Designing a minibinder against a bacterial glycosyltransferase

The target is a bacterial glycosyltransferase family A protein.

Target sequence: MSECKNIEILCATMHQYDFSKHDTMNIHDCDVVFANQADKFSYQEMKVGSNSVKMLTTATRGVGKNRNLALALASGEVLLFADDDLTYETDMPRMISAGFQRFPDADMIVFGTRYTKNGNVYKCRKPKAGKLPFFRALRYGTCALAVRRSSVLKHDLHFTELFGGGCRYSYGEDTDFIVQCFRRHLRIYSYSEVIAATSKDSSTCFSGYGEKFFFDKGALARHSLGLAAVPYMVHMARKDLESDLSFWKKIWLLWSGYRSFPDLISYVEWSSKHEENHHCQ

Starting binder: MKFKIKVVEQLFEEISDKNSSSKKKKKSVLIKGILKLLSKLASKFYNSSDDKKDSDKKREKQEEVIKEAIRLIANSNDIEKLKKFKRKLKKMA

Backbone model:
């Protein structure tokens, strides 16, 4: 009960045609589901030692759909969400187990990550051990979340398909998932082990803290946050990000996204109405 | 469990949109039948009044069935495997 036996990594990836990511991510002693968005549909499976490594390839798009595909195939006792740009500590399975030993009633535990550039650590996000309050939890992405599969099943936890990379709104599948967990009164802790590193050297779909970013965060606030949306949007506008936009412009964009969400108006559609001809792929 | 059936439906829609062959119509009918049976099984689980240990067993069995459906739909040019799976689901329903 207090010790996890089986950890399964649920990795969202794209355009993989073999299992080489297993090696590059430094995965040891874990089962894996690679949800692989490409241009075909297939299913492949192999063994690494006693561990099952599965790849479900689909022609779907959107990170929320991709995470839900992995989640639908999950079999492990503890599920660890991942993107394909992580490199795990070799001892990560012991670190996850230690977290659940420390907090045996946990439904979900958030772990630390470090950020590298050119092989050098420039940032380390290491939470304190303890119960994780709602507004701190919103700082974390999916790449450091371990959740019991029994809790996922009991509460029908899954990712929104409207928010995140490749979706109608580019950000927030992770935030929405965390909010679901709090709304269902899951016991959520953080633990002070750093389990993975993520590299800034790879290309990313993140396009900066421009107008679309704030618009999409407003839409997310409308979708996910209920009455907490107003303090969230004020916080986002005050936050010290690398942005050229004024506080009031940020507020206007957040409100515009918030107001536009019920009709599912995207930033591209909204900006075309206000800026004439605007294309978004 | 509801989201997992939605995942299977989504895979079916994506595969159907990419296929233009008439051979795929026969496969499409089989998959629609499979989806119906999966939804029926999910309804049975949801309406069960016996929701302690038996509920956990039913949930786990349902989950395995959904996983098998995903693998077969994603990888299947094999209509015989789909027919066998459909018969298995009918027996469970």
């Amino acid at each position: 009960m207090s010790e996890c036996k089986n950890i399964e990594i649920l990795c969202a990836t794209m355009h993989q045609y073999d299992f080489s990511k297993h090696d590059t991510m430094n995965i040891h002693d874990c089962d894996v589901v690679f949800a692989n968005q490409a241009d075909k549909f297939s299913y492949q499976e192999m063994k690494v030692g006693s561990n099952s490594v599965k790849m479900l390839t689909t022609a779907t798009r959107g990170v929320g759909k991709n995470r839900n595909l992995a989640l639908a195939l999950a079999s492990g006792e503890v599920l660890l969400f991942a993107d394909d740009d992580l490199t795990y500590e070799t001892d990560m399975p012991r670190m996850i187990s230690a977290g659940f030993q420390r907090f045996p009633d946990a439904d979900m535990i958030v772990f630390g990550t470090r950020y590298t550039k050119n092989g050098n650590v420039y940032k380390c996000r290491k939470p304190k051990a303890g119960k994780l309050p709602f507004f701190r939890a919103l700082r974390y992405g999916t790449c450091a979340l371990a959740v019991r599969r029994s809790s996922v099943l009991k509460h029908d936890l899954h990712f929104t398909e409207l928010f995140g990379g490749g979706c109608r709104y580019s950000y927030g599948e992770d935030t929405d998932f965390i909010v679901q967990c709090f709304r269902r009164h899951l016991r959520i802790y953080s633990y002070s082990e750093v389990i993975a590193a993520t590299s800034k050297d790879s290309s990313t779909c993140f396009s900066g803290y421009g107008e679309k970013f704030f618009f999409d965060k407003g839409a997310l606030a409308r979708h996910s946050l209920g009455l907490a949306a107003v303090p969230y949007m004020v916080h986002m506008a005050r936050k010290d990000l690398e942005s050229d936009l004024s506080f009031w412009k940020k507020i206007w964009l957040l409100w515009s996204g918030y107001r536009s969400f019920p009709d599912l108006i995207s930033y591209v559609e909204w900006s075309s109405k206000h800026e004439e001809n605007h294309h978004c792929q | 469990m509801k989201f997992k059936i939605k995942v299977v439906e989504q895979l079916f829609e994506e595969i159907s949109d990419k296929n233009s062959s008439s051979k795929k119509k026969k496969k499409s009918v089989l998959i629609k039948g499979i989806l119906k049976l999966l939804s029926k099984l999910a309804s049975k689980f949801y309406n069960s009044s016996d929701d302690k240990k038996d509920s956990d067993k039913k949930r786990e069995k349902q989950e395995e069935v959904i996983k098998e459906a995903i693998r077969l739909i994603a990888n299947s040019n094999d209509i015989e495997k789909l027919k066998k799976f459909k018969r298995k689901l009918k027996k469970m329903a």

Structures and binding changes alike are computed rather than measured, with outcomes reflecting how a prediction model scores each interface.

Problem: What does E14L+I15L, in the binder's first helix, do to the starting design?

Solution: The pair is far inferior by the score. Binder Glu14 and Ile15 originally rest against target Phe41, with Glu14 also reaching target Thr60. Leucines might seem suited to an aromatic neighbor, but the variant cannot be placed reliably, and neither swap can be blamed alone.

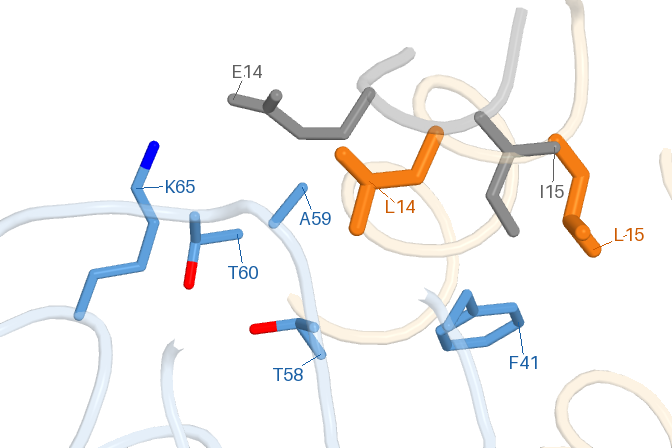
E14L+I15L near target Phe41 and Thr60, with old side chains gray, new ones orange and target residues blue. Only one of the repeated predictions is pictured each time, with dashes for its possible hydrogen bonds; the text goes by what most predictions agree on, which may be fewer bonds.

Problem: How does I70L, in the binder's third helix, fare?

Solution: The calculation strongly disfavors it. Binder Ile70 nestles against target Leu56, Ala72 and Leu73, whereas leucine yields no dependable arrangement. Both are hydrophobic and equal in size, so this patch probably cares where the side chain branches.

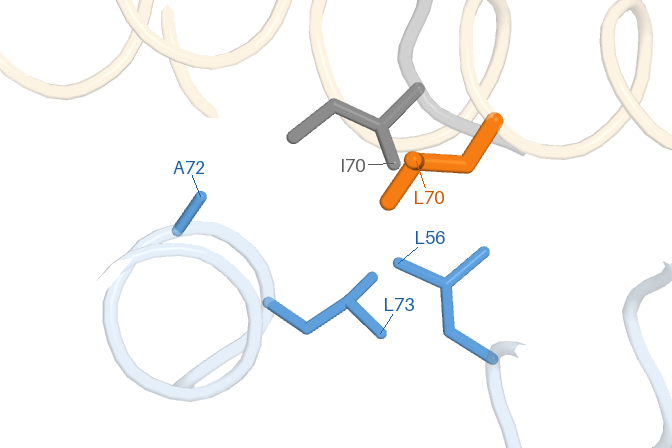
I70L beside target Leu56, Ala72 and Leu73.

Problem: What happens with L11K+E60K, in the first and third helices?

Solution: By the score, it is far inferior, and its position is uncertain. Binder Leu11 had contacted target Phe41, Thr58 and Leu69, while binder Glu60 grazed target Arg149. Burying one lysine or bringing the other near arginine could each be costly.

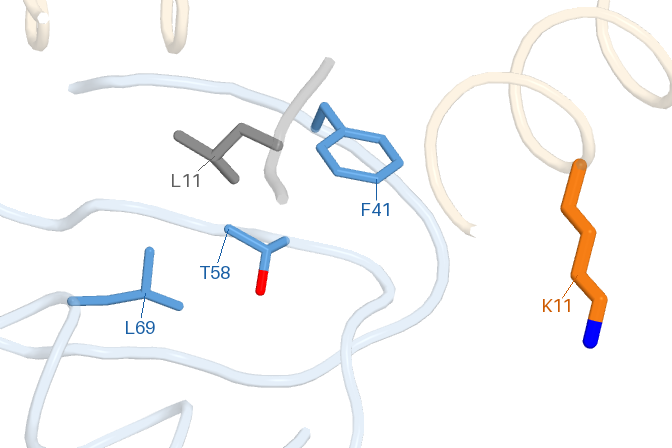
L11K laid onto the earlier design's pose, near target Phe41, Thr58 and Leu69.

Problem: What about E14I+I15S in the first helix?

Solution: The score is essentially unchanged, so the starting design stays. Binder Ile14 only brushes target Phe41 and Thr60, while binder Ser15 still meets Phe41. Binder Ile73 and Ala74 gain contact with that ring as Val7 and Leu11 lose some of their partners, so gains and losses may cancel.

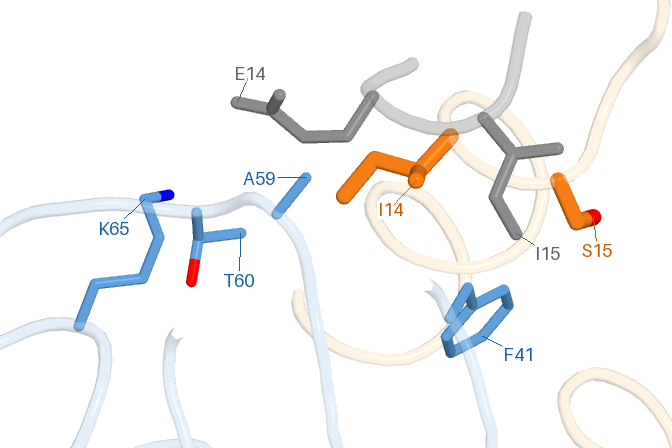
E14I+I15S near target Phe41, Ala59 and Thr60.

Problem: How does K4L, early in the first helix, compare?

Solution: It is disfavored by the calculation. Binder Lys4 lies against target Ala72, but the leucine variant has no trustworthy placement. Hydrophobicity alone is apparently not enough here.

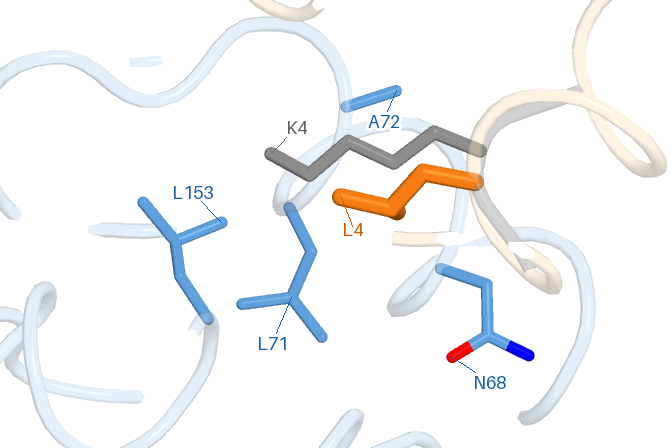
K4L near target Leu71, Ala72 and Leu153.

Problem: What does K4W do at the same position?

Solution: It is superior by the score and becomes the best design so far. Binder Trp4 keeps the contact with target Ala72. Elsewhere, binder Gln10 hydrogen-bonds to the backbone of target Lys65, binder Glu13 forms a salt bridge with that lysine, and binder Lys6 meets target His158, although binder Met1 and Val7 lose contacts. The broad ring may reseat the helix in a way leucine cannot.

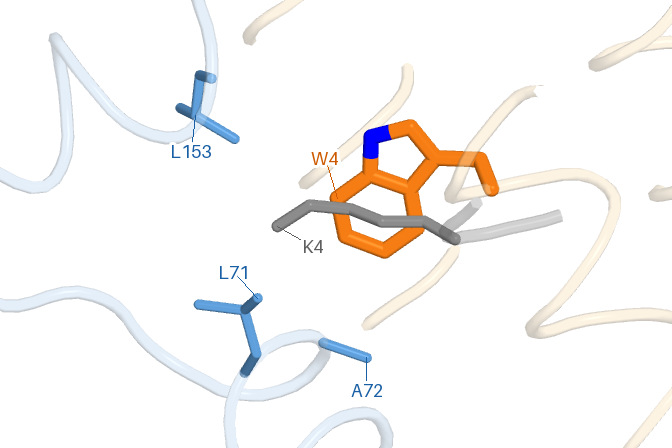
K4W near target Leu71, Ala72 and Leu153.

Problem: With K4W carried forward, what follows from K6I+K67Q, in the first and third helices?

Solution: The calculation favors the pair, and both are kept. Binder Ile6 retains target His158 but leaves target Glu161. Binder Gln67 still lies against target Leu73 and hydrogen-bonds to the target backbone at Ala72 as well as Ala74. Removing a positive charge near target Arg149 plausibly relieves repulsion, though neither swap is tested alone.

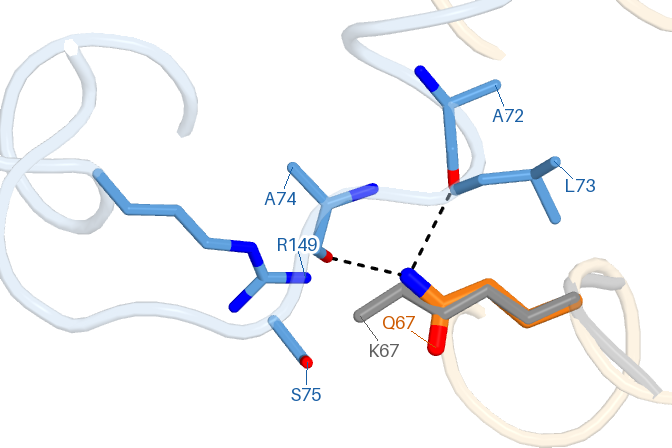
K67Q among target Ala72, Leu73, Ala74 and Arg149.

Problem: What is the effect of V7A in the first helix?

Solution: It is far inferior by the score to the best design so far. Binder Val7 sits against target Ala72, whereas alanine only skims target Asn68, Leu69 and Ala72. Binder Phe3 also shifts from target Asn68, Asp156 and His158 toward Val152 and Leu153, suggesting that valine's bulk keeps the helix aligned.

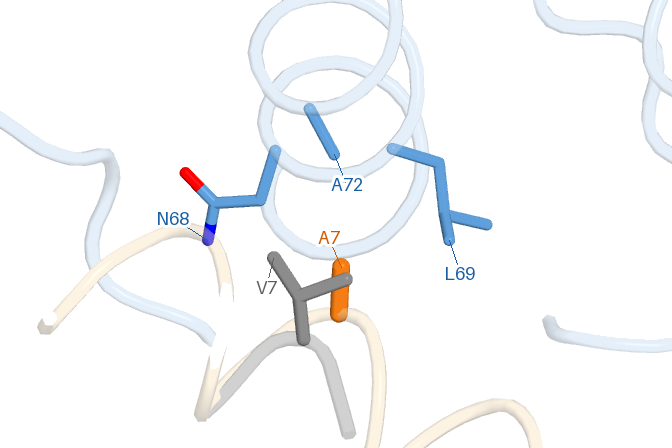
V7A facing target Asn68, Leu69 and Ala72.

Problem: Where does E13M+R59M, in the first and third helices, land?

Solution: The calculation disfavors it. Binder Glu13 gives up its salt bridge to target Lys65, and binder Arg59 its faint touch on target Leu153. Neither methionine finds a lasting partner. The lost charge pair is a plausible cause, but it is not isolated.

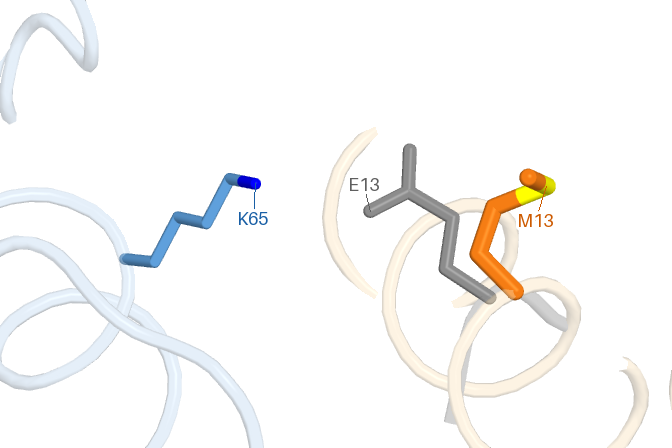
E13M beside target Lys65.

Problem: How does the design respond to E14Y+Q67E, in the same two helices?

Solution: This variant is heavily disfavored by the calculation and has no reliable placement. Binder Glu14 had been hydrogen-bonding to the target backbone at Ala59 and Thr60, and binder Gln67 at Ala72 and Ala74. Tyrosine may fit the loop poorly, while glutamate cannot donate hydrogen bonds as glutamine's amide does.

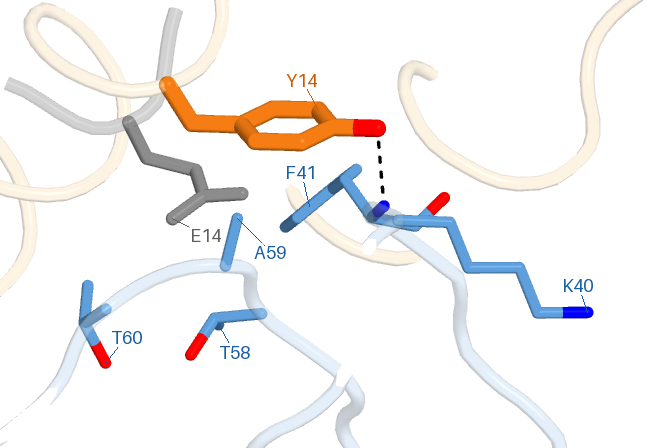
E14Y near target Phe41, Ala59 and Thr60.

Problem: What does L11I do in the first helix?

Solution: It comes out inferior by the score. Binder Leu11 and its replacement both lean on target Phe41, so the contacts do not explain the difference.

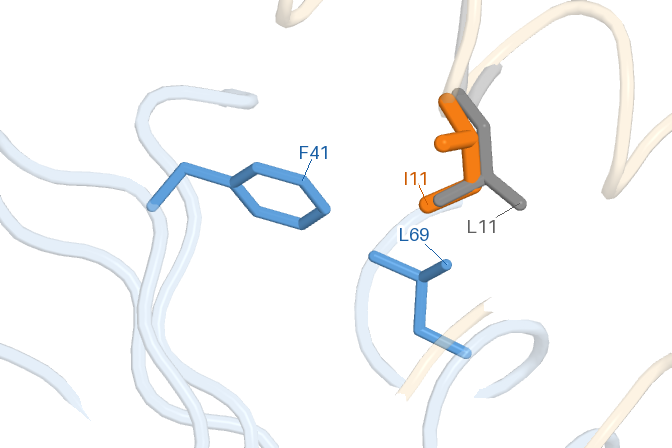
L11I beside target Phe41 and Leu69.

Problem: What comes of F3L+I73Y, in the first and third helices?

Solution: The score rates it far inferior, and the complex is uncertain. Binder Phe3 had fitted among target Asn68, Leu71, Ala72 and His158, and binder Ile73 against target Phe41. Losing a flat ring at one site or crowding the other could be responsible.

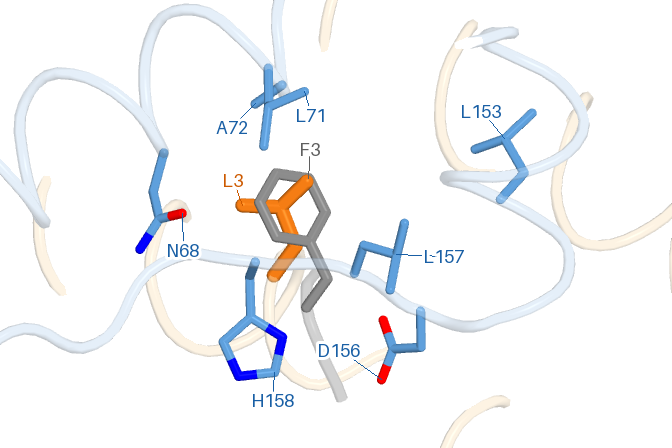
F3L among target Asn68, Leu71, Ala72 and His158.

Problem: How does Q67F fare in the third helix?

Solution: It is strongly disfavored by the calculation, with no convincing bound arrangement. Phenylalanine might suit target Leu73, but its side chain cannot reproduce binder Gln67's hydrogen bonds to the target backbone. This position seems to need a slimmer, polar group.

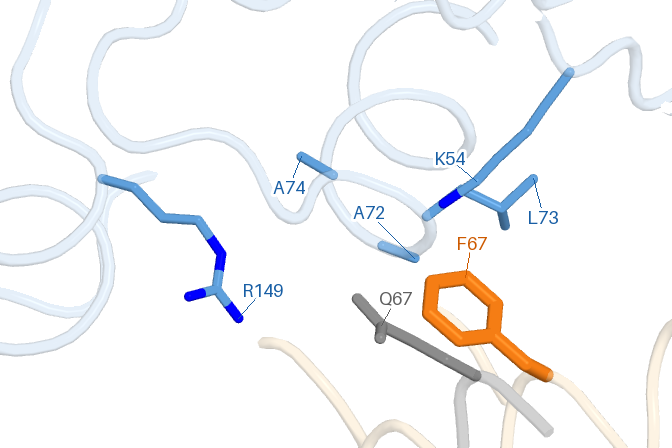
Q67F near target Ala72, Leu73 and Ala74.

Problem: What should we expect from I6N+Q10E in the first helix?

Solution: The result is far inferior by the score and cannot be positioned with confidence. Binder Ile6 had covered target His158, while binder Gln10 hydrogen-bonded to the backbone of target Lys65. Asparagine offers less nonpolar surface, and glutamate lacks the amide donor and might repel target Glu161. Either could matter.

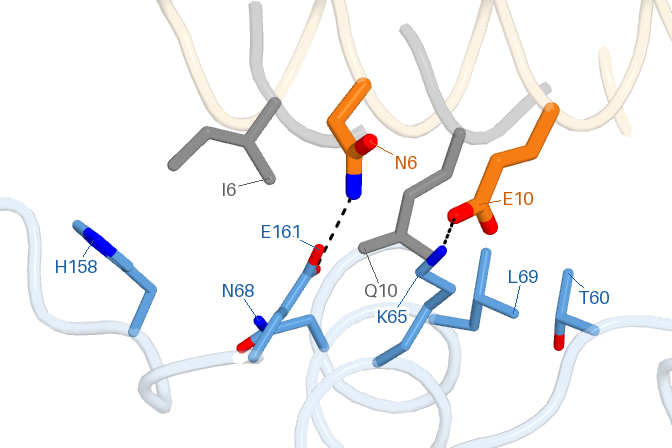
I6N+Q10E near target Lys65, His158 and Glu161.

Problem: How does E14K+R71Y, in the first and third helices, compare?

Solution: The calculation disfavors it by a wide margin and settles on no clear pose. Reversing binder Glu14's charge probably disrupts its bonds to the target backbone at Ala59 and Thr60, but replacing binder Arg71, which rests on target Tyr43, may contribute too.

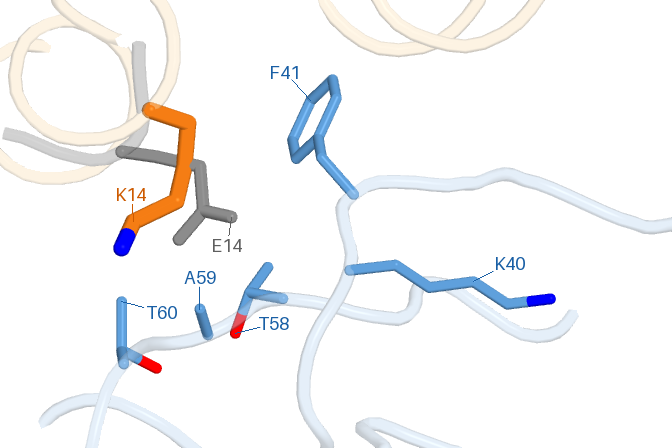
E14K near target Lys40, Phe41, Ala59 and Thr60.

Problem: What happens with F3H+E63S, in the first and third helices?

Solution: The pair is superior by the score and joins the best design so far. Binder His3 keeps phenylalanine's contacts and adds a hydrogen bond to the backbone of target Asn68. Binder Ser63 trades a salt bridge with target Arg149 for a hydrogen bond and touches target Leu153, while binder Trp4 and Ile15 loosen their contacts. A ring that both packs and bonds may help, as may the compact serine, but their effects cannot be separated.

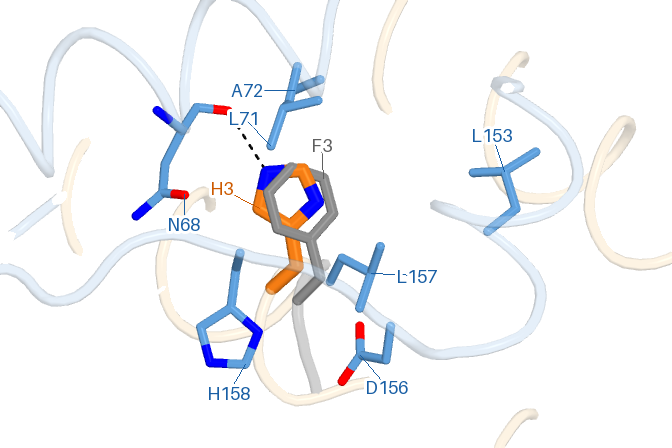
F3H among target Asn68, Leu71, Ala72 and His158.

Problem: What does I15Y+D51P, in the first helix and a loop, do?

Solution: The score stays about level, and neither swap is kept. Binder Tyr15 only grazes target Phe41, as isoleucine did. Binder Pro51 brushes target Lys154, where aspartate had no regular partner. Both positions appear peripheral.

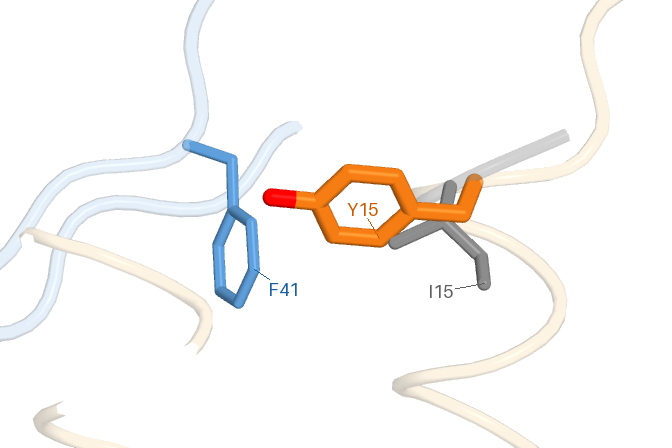
I15Y beside target Phe41.

The best design overall carries F3H+K4W+K6I+E63S+K67Q. It is far superior to the start by the score, and its interface is predicted with confidence.

Final binder: MKHWIIVVEQLFEEISDKNSSSKKKKKSVLIKGILKLLSKLASKFYNSSDDKKDSDKKREKQSEVIQEAIRLIANSNDIEKLKKFKRKLKKMA

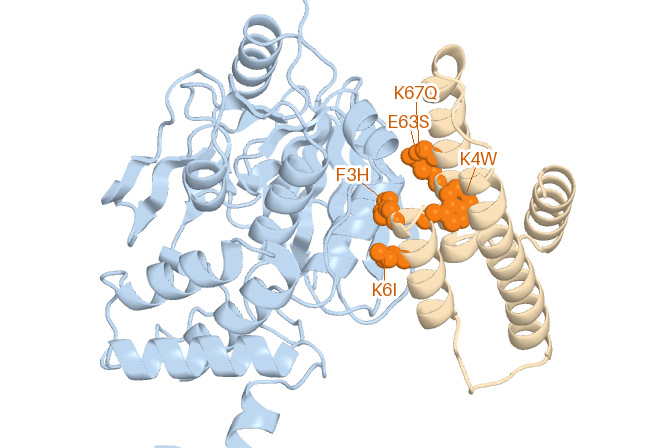
The final complex, with the target pale blue, the binder pale orange and side chains that differ from the start as orange spheres.

What, then, does this target want? Along the binder's first helix, the predictions favor a ring at position 3, with histidine both packing and bonding at target Asn68, and Ile6 against target His158. They prefer tryptophan to lysine or leucine at position 4, although its direct contact does not persist. They also favor binder Val7 on target Ala72, binder Gln10 near target Lys65 and Glu161, binder Leu11 on target Phe41, and binder Glu14 bonding to the target loop at Ala59 and Thr60.

Along the third helix, the predictions favor binder Ser63 beside target Arg149, a neutral amide at binder position 67 to engage the target backbone, and binder Ile70 against target Leu56 and Leu73. Binder Arg71, Ile73, Ala74 and Asn75 complete the modelled interface around target Phe41 and Tyr43.

The calculation argues against shrinking binder Val7, putting phenylalanine at position 67, or interchanging leucine and isoleucine at positions 11 and 70. Less directly, paired swaps warn against new charges at binder positions 10, 11 and 67, and against most of the replacements tried for Glu14. Overall, the predictions favor closely matched shapes and well-placed hydrogen bonds over added hydrophobicity alone.